# Shaping a minibinder's interface with ThiS

The target is the sulfur carrier protein ThiS from Bacteroidales.

Target sequence: MNIKINNKTTETFASDLRELAKELGLPERGVAMALGGQMVQRDAWAATSLRDGDSVIIIKAVCGG

Starting binder sequence: SEEAAEEFARQLAENAKQFLARQGLAPDSPAGIKRMVKEISRLLRNEMGMSDKEIVDILTRAMPEYRELIREAAEKVFNQ

A model of the two together, with the target as the first chain:
Amino acid sequence: MNIKINNKTTETFASDLRELAKELGLPERGVAMALGGQMVQRDAWAATSLRDGDSVIIIKAVCGG
Amino acid sequence: SEEAAEEFARQLAENAKQFLARQGLAPDSPAGIKRMVKEISRLLRNEMGMSDKEIVDILTRAMPEYRELIREAAEKVFNQ
């Protein structure tokens, strides 16, 4: 299916946000996800299904700075 | 790095805009900004370990047009 990740159309095999995080190799900490403007905490990623055309925003923490 | 900080702020601003649109609130409304600050700060604190000061700093960097609204909202949310 095709979804938007940070406004870029991306093909994905993932069916939920946890699988998407694994597919993208996201780190254990310092990452937040939002789906359609809804912020989704990490322990809810596996329960948050993806549909074709969904918009995902991935926010990565800045170390140092 | 400065580039990483700008990218973080850009992603945060995009999420904030989508959040406000989902709420049916104007992007510059005081109520919308307060709700945005409350929800985003909870996420940044819980997922990224950010302090209140760091949260205010990054939010005002992400949405400089609403700097004063963000500071006012943060004062109420963090001190209450």

Every structure and binding outcome here comes from computation, not experiment.

## The flanks of the interface

The first variant carries p.Gln18Glu, in the binder's first helix, where Gln18 hydrogen-bonds to the backbone of target Gly37. Once this mutation is made, the binder is predicted to grip ThiS more loosely than the starting design, our initial reference. The variant cannot be placed reliably on the target, so there are no contacts to explain the loss.

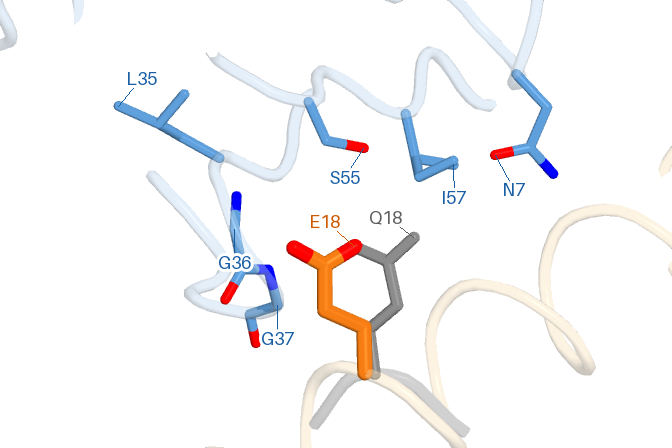
Mutation p.Gln18Glu overlaid on the starting pose, with the old side chain gray, the new one orange, and target residues, including Gly37, Ser55 and Ile57, blue. The close-ups each come from a single predicted structure, whose polar contacts are dashed; the description keeps to bonds found in a majority of the models.

In the second helix, p.Met48Phe replaces a methionine lying against target Gly30, Val31, Ile59 and Ala61. If it goes ahead, the reference is expected to be roughly matched as a binder. The ring keeps those partners and adds target Ala32 and Lys60, but touching more residues brings no clear benefit here. The reference stays.

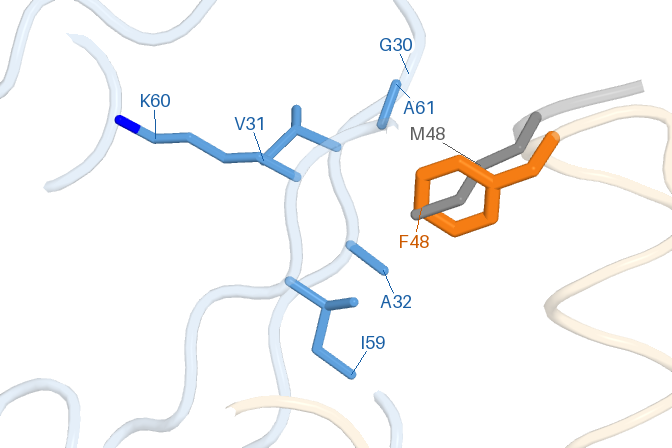
Mutation p.Met48Phe among target Gly30 to Ala32 and Ile59 to Ala61.

Mutation p.Ala5Leu enlarges a first-helix residue that only grazes target Val62. When it is introduced, the modelled complex is about as tight as before. Leucine also just brushes that valine, suggesting that the position is too peripheral for extra bulk to matter. Ala5 stays in the binder.

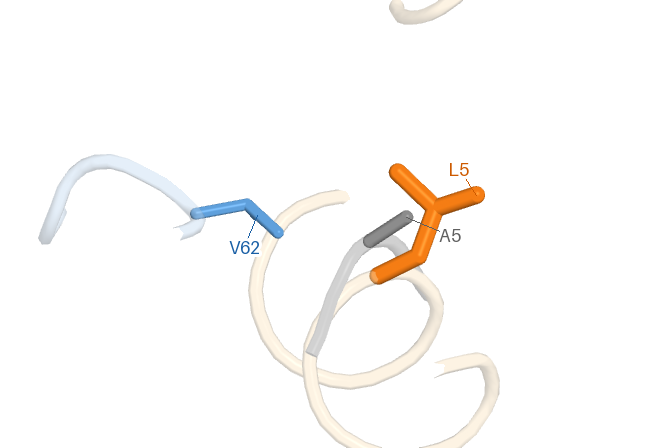
Mutation p.Ala5Leu near target Val62.

## The hydrophobic center

Mutation p.Asn15Phe changes a polar first-helix residue resting on target Met39 and Ile59. With it engineered in, ThiS is predicted to find the binder a tighter partner. Phenylalanine keeps both contacts and reaches target Ala34, and its ring probably suits this nonpolar patch better than an amide with no hydrogen bond to the target.

Elsewhere, binder Arg22 gains contact with target Gly37, binder Ile40 leaves target Met39, and binder Glu47 loses its salt bridge to target Arg42. This variant becomes the reference.

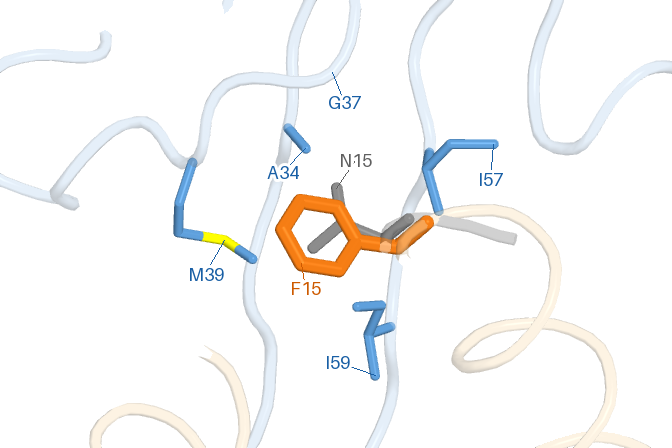
Mutation p.Asn15Phe beside target Ala34, Met39 and Ile59.

On this background, p.Met48Phe again replaces a methionine touching target Gly30, Val31, Ile59 and Ala61. Predicted affinity goes up, and the mutation is carried forward. The ring adds target Ala32 to those contacts, while binder Phe8 loses target Val62. Only binder Phe15 distinguishes this background from the earlier one, so the two rings may fit the surface better together. A neutral mutation can be worth retesting after the interface changes.

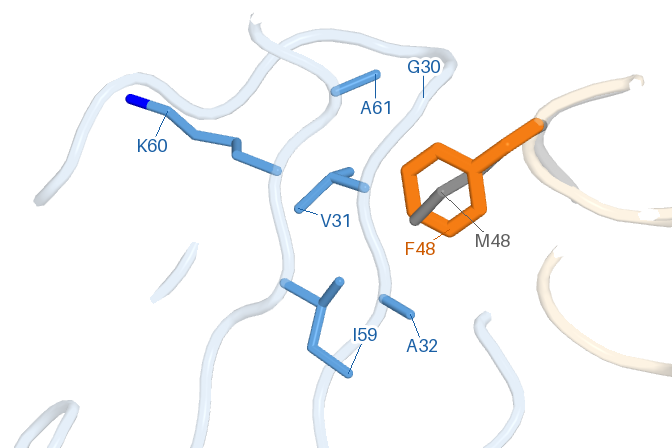
Mutation p.Met48Phe with target Gly30, Val31, Ala32, Ile59 and Ala61.

Mutation p.Leu43Ala trims a second-helix side chain that sits against target Ala32 and Met39. In the model it appears to improve binding, and it joins the reference. Alanine retains only the Met39 contact, but binder Glu39 now also meets that methionine, and binder Glu47 gains hydrogen bonds to the backbone of target Gly30. A smaller residue may let the helix settle more closely against ThiS.

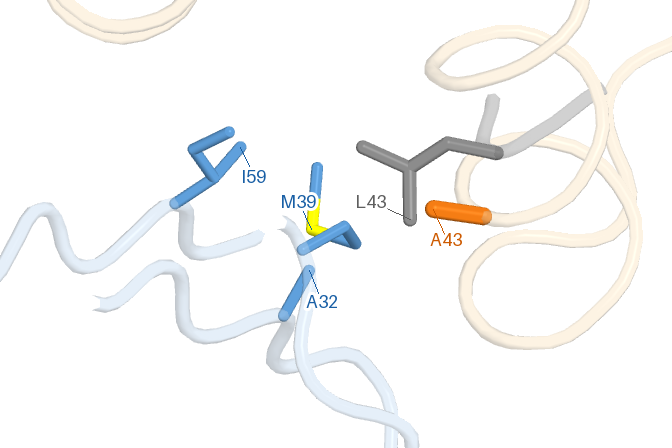
Mutation p.Leu43Ala near target Ala32, Met39 and Ile59.

## The loops and strands around the center

Next, p.Gln18Glu is made in the current reference, where Gln18 hydrogen-bonds to target Ser55 and leans on target Ile57. With this change, the binder is expected to hold ThiS about as tightly as before. Glutamate preserves both interactions and adds a hydrogen bond to the backbone of target Gly37. Its earlier penalty thus seems to depend on the surrounding design. The mutation is not adopted here.

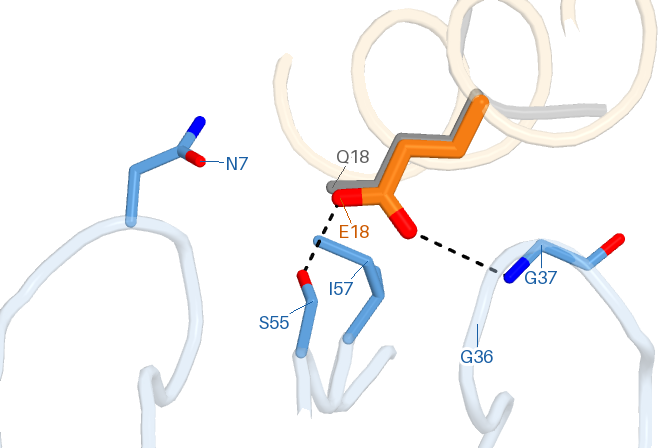
Mutation p.Gln18Glu beside target Gly37, Ser55 and Ile57.

Mutation p.Glu47Leu alters a second-helix glutamate that hydrogen-bonds to the backbone of target Gly30 and Val31, rests against that valine, and forms a salt bridge with target Arg42. If it goes ahead, the reference is predicted to remain the better binder by far. Leucine merely skims target Ala32, and binder Glu39 loses target Met39. Even the main-chain hydrogen bond to target Gly30 disappears, although leucine could in principle make it. The carboxylate probably holds this part of the helix in position.

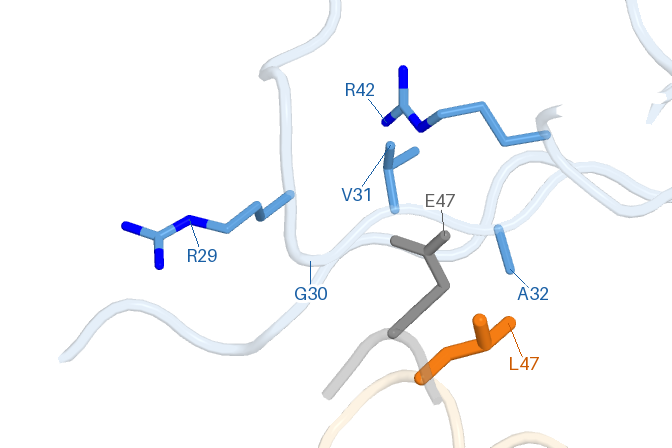
Mutation p.Glu47Leu with target Gly30, Val31, Ala32 and Arg42.

In the first helix, p.Phe8Asp replaces a ring lying across target Ile59, Lys60 and Ala61. When it is introduced, the computed complex is weaker, so the reference stands. Aspartate makes only glancing contact along target Ile59 to Cys63. Binder Gln11 and Glu47 lose hydrogen bonds to the backbone of target Lys60 and Gly30, respectively, although binder Gln11 and Phe15 find new contacts. A short, charged side chain likely cannot cover this stretch as the ring does.

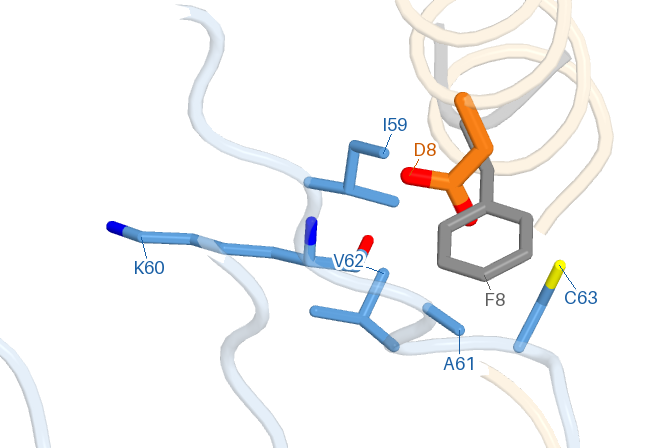
Mutation p.Phe8Asp along target Ile59 to Cys63.

Mutation p.Arg22Glu reverses the charge of a first-helix residue that hydrogen-bonds to the backbone of target Gly36 and touches target Gly37. If it is built in, ThiS is predicted to find the binder a much looser partner, and the reference is retained. Glutamate touches both glycines but loses the hydrogen bond, plausibly because a carboxylate cannot donate one to a backbone carbonyl. Binder Glu14 and Gln18 also lose their hydrogen bonds to target Asn7 and Ser55, and binder Glu39 parts from target Met39.

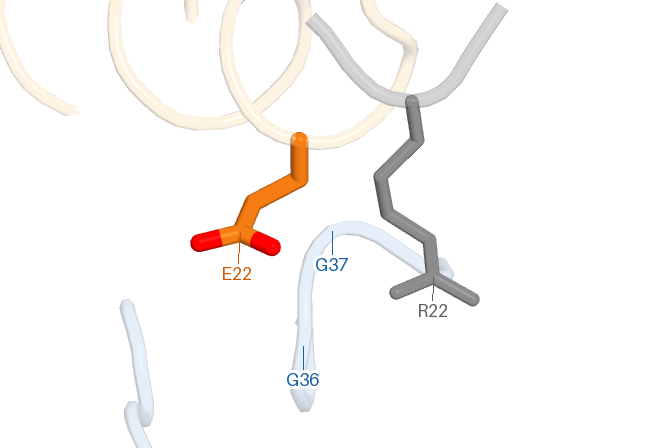
Mutation p.Arg22Glu beside target Gly36 and Gly37.

## The middle of the first helix

Mutation p.Glu14Leu replaces a residue that hydrogen-bonds to target Asn7 and lies against both it and target Ile57. Predicted affinity rises, making this variant the reference. Leucine gives up the hydrogen bond and contacts target Asn6 and Ile57. Meanwhile, binder Gln18 bonds to the backbone of target Gly37, and binder Arg22 to target Gln38. Nonpolar contact with the isoleucine may be worth more than a polar bond for which water competes.

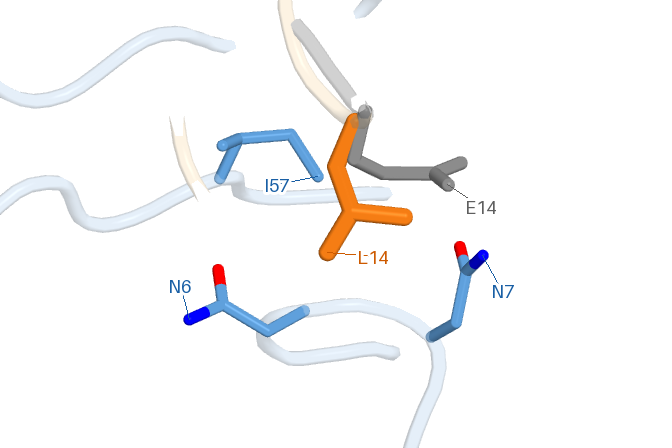
Mutation p.Glu14Leu with target Asn6, Asn7 and Ile57.

The variant p.Leu12Val+p.Gln18Glu changes a leucine touching target Ile59 and a glutamine that contacts target Ile57 and hydrogen-bonds to target Ser55 and the Gly37 backbone. The pair appears to improve modelled binding, and both mutations are carried forward. Valine still meets target Ile59, while glutamate keeps the bond to target Ser55 and rests against target Gly37. Binder Ile40 regains target Met39, and binder Arg22 trades its interactions with target Gln38 for packing against Gly36.

Neither mutation can take the credit alone. Glutamate by itself was unfavorable or neutral on earlier backgrounds, and neither change is isolated on this one.

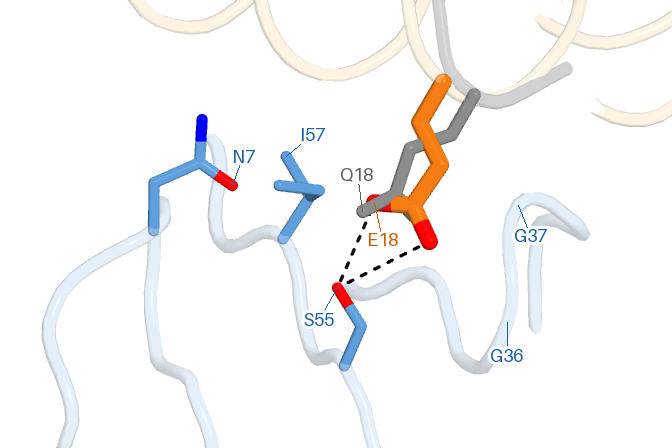
The p.Gln18Glu mutation of the pair, near target Gly37, Ser55 and Ile57.

## The target loop from Gly36 to Met39

Mutation p.Glu39Asp shortens a second-helix residue that touches target Met39 and hydrogen-bonds to its backbone. Once it is made, the predicted grip is about the same, and the reference stays. Aspartate makes both interactions, suggesting some tolerance for side-chain length.

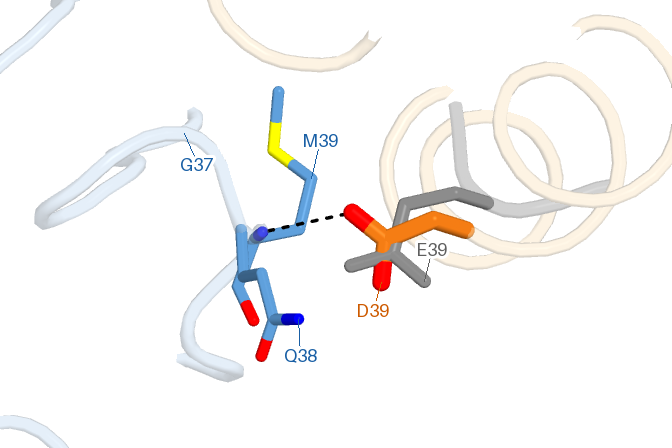
Mutation p.Glu39Asp beside target Gly37, Gln38 and Met39.

The variant p.Arg22Leu+p.Glu39Leu changes residues that contact target Gly36 and Met39, respectively, each with a hydrogen bond to the backbone. If both go ahead, the reference is expected to be much the better binder, so it is kept. The leucines scarcely reach the loop, both hydrogen bonds vanish, and binder Ala43 loses target Met39. This loop's backbone seems to need polar partners, though the loss cannot be divided between the two mutations.

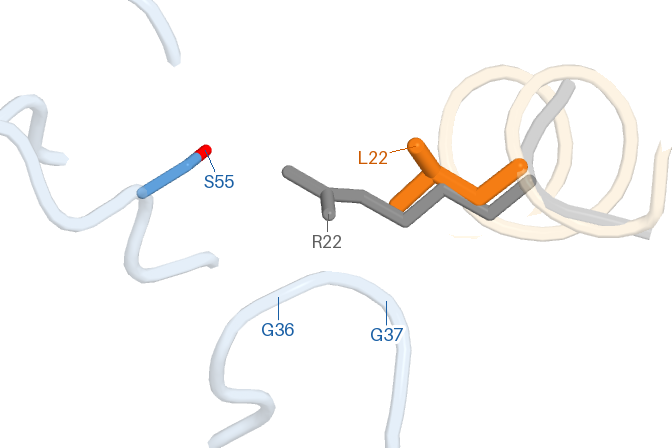
The p.Arg22Leu mutation of the pair, near target Gly36, Gly37 and Ser55.

## The periphery

Mutation p.Ala4Tyr enlarges a residue near the binder's N-terminus that contacts target Val62. When it is introduced, the predicted strength of the complex is essentially unchanged. Tyrosine also reaches target Cys63, but contact with a possibly flexible tail may be worth little. The mutation is set aside.

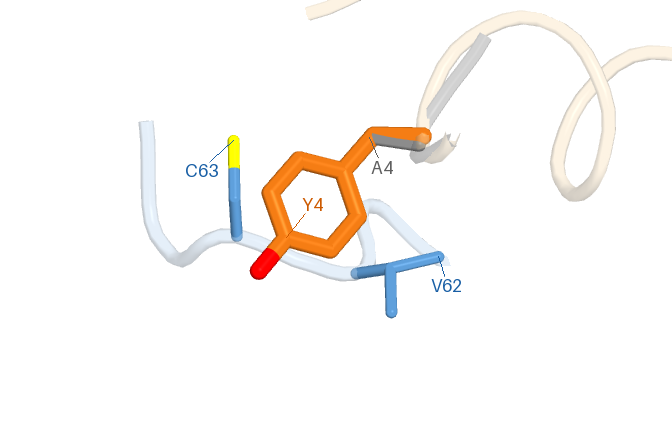
Mutation p.Ala4Tyr beside target Val62 and Cys63.

Mutation p.Gly32Ala falls at a second-helix position with no persistent target contact. With it engineered in, ThiS is expected to find the binder much the same partner. Alanine generally favors helices more than glycine does, but it too stays clear of the target, and the reference is unchanged.

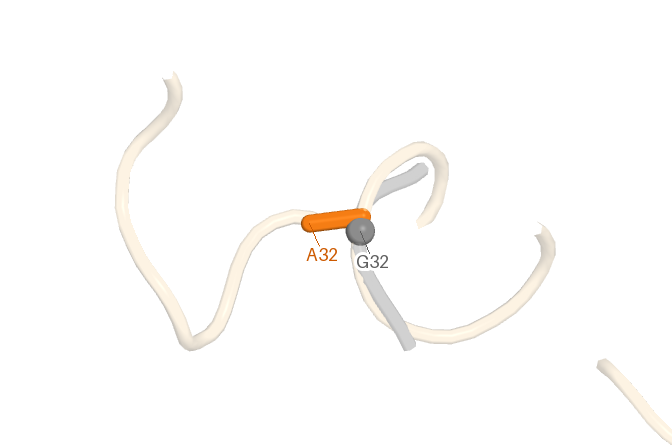
Mutation p.Gly32Ala, with no target residue near enough to draw.

## The interface as a whole

The best design carries p.Leu12Val+p.Glu14Leu+p.Asn15Phe+p.Gln18Glu+p.Leu43Ala+p.Met48Phe. It is predicted to bind far better than the starting design, and its interface is modelled with confidence.

Final binder sequence: SEEAAEEFARQVALFAKEFLARQGLAPDSPAGIKRMVKEISRALRNEFGMSDKEIVDILTRAMPEYRELIREAAEKVFNQ

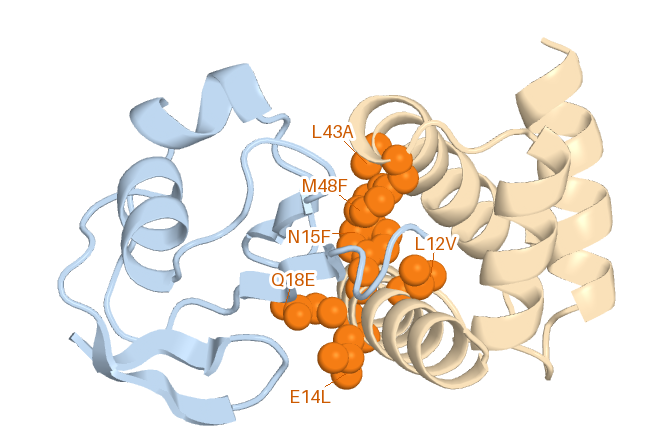
The final complex, with ThiS pale blue, the binder pale orange, and side chains changed from the start as orange spheres.

The predictions favor a nonpolar binder face over the target's strands and Met39. Aromatic rings suit binder positions 8, 15 and 48, with Phe48 helping once Phe15 is present. Leucine suits position 14, against target Ile57, while position 43 does better with a small alanine. Binder Val12 and Glu18 are supported only as a pair.

Around that face, the predictions favor polar anchors on the target's backbone. Binder Arg22 engages target Gly36, binder Glu47 engages target Gly30 and Val31 as well as the charge of target Arg42, and either glutamate or aspartate at binder position 39 engages target Met39.

They argue against binder aspartate at position 8, glutamate at 22, leucine at 47, and leucines at 22 and 39 together. The larger side chains tried at binder positions 4, 5 and 32 offer no clear predicted gain.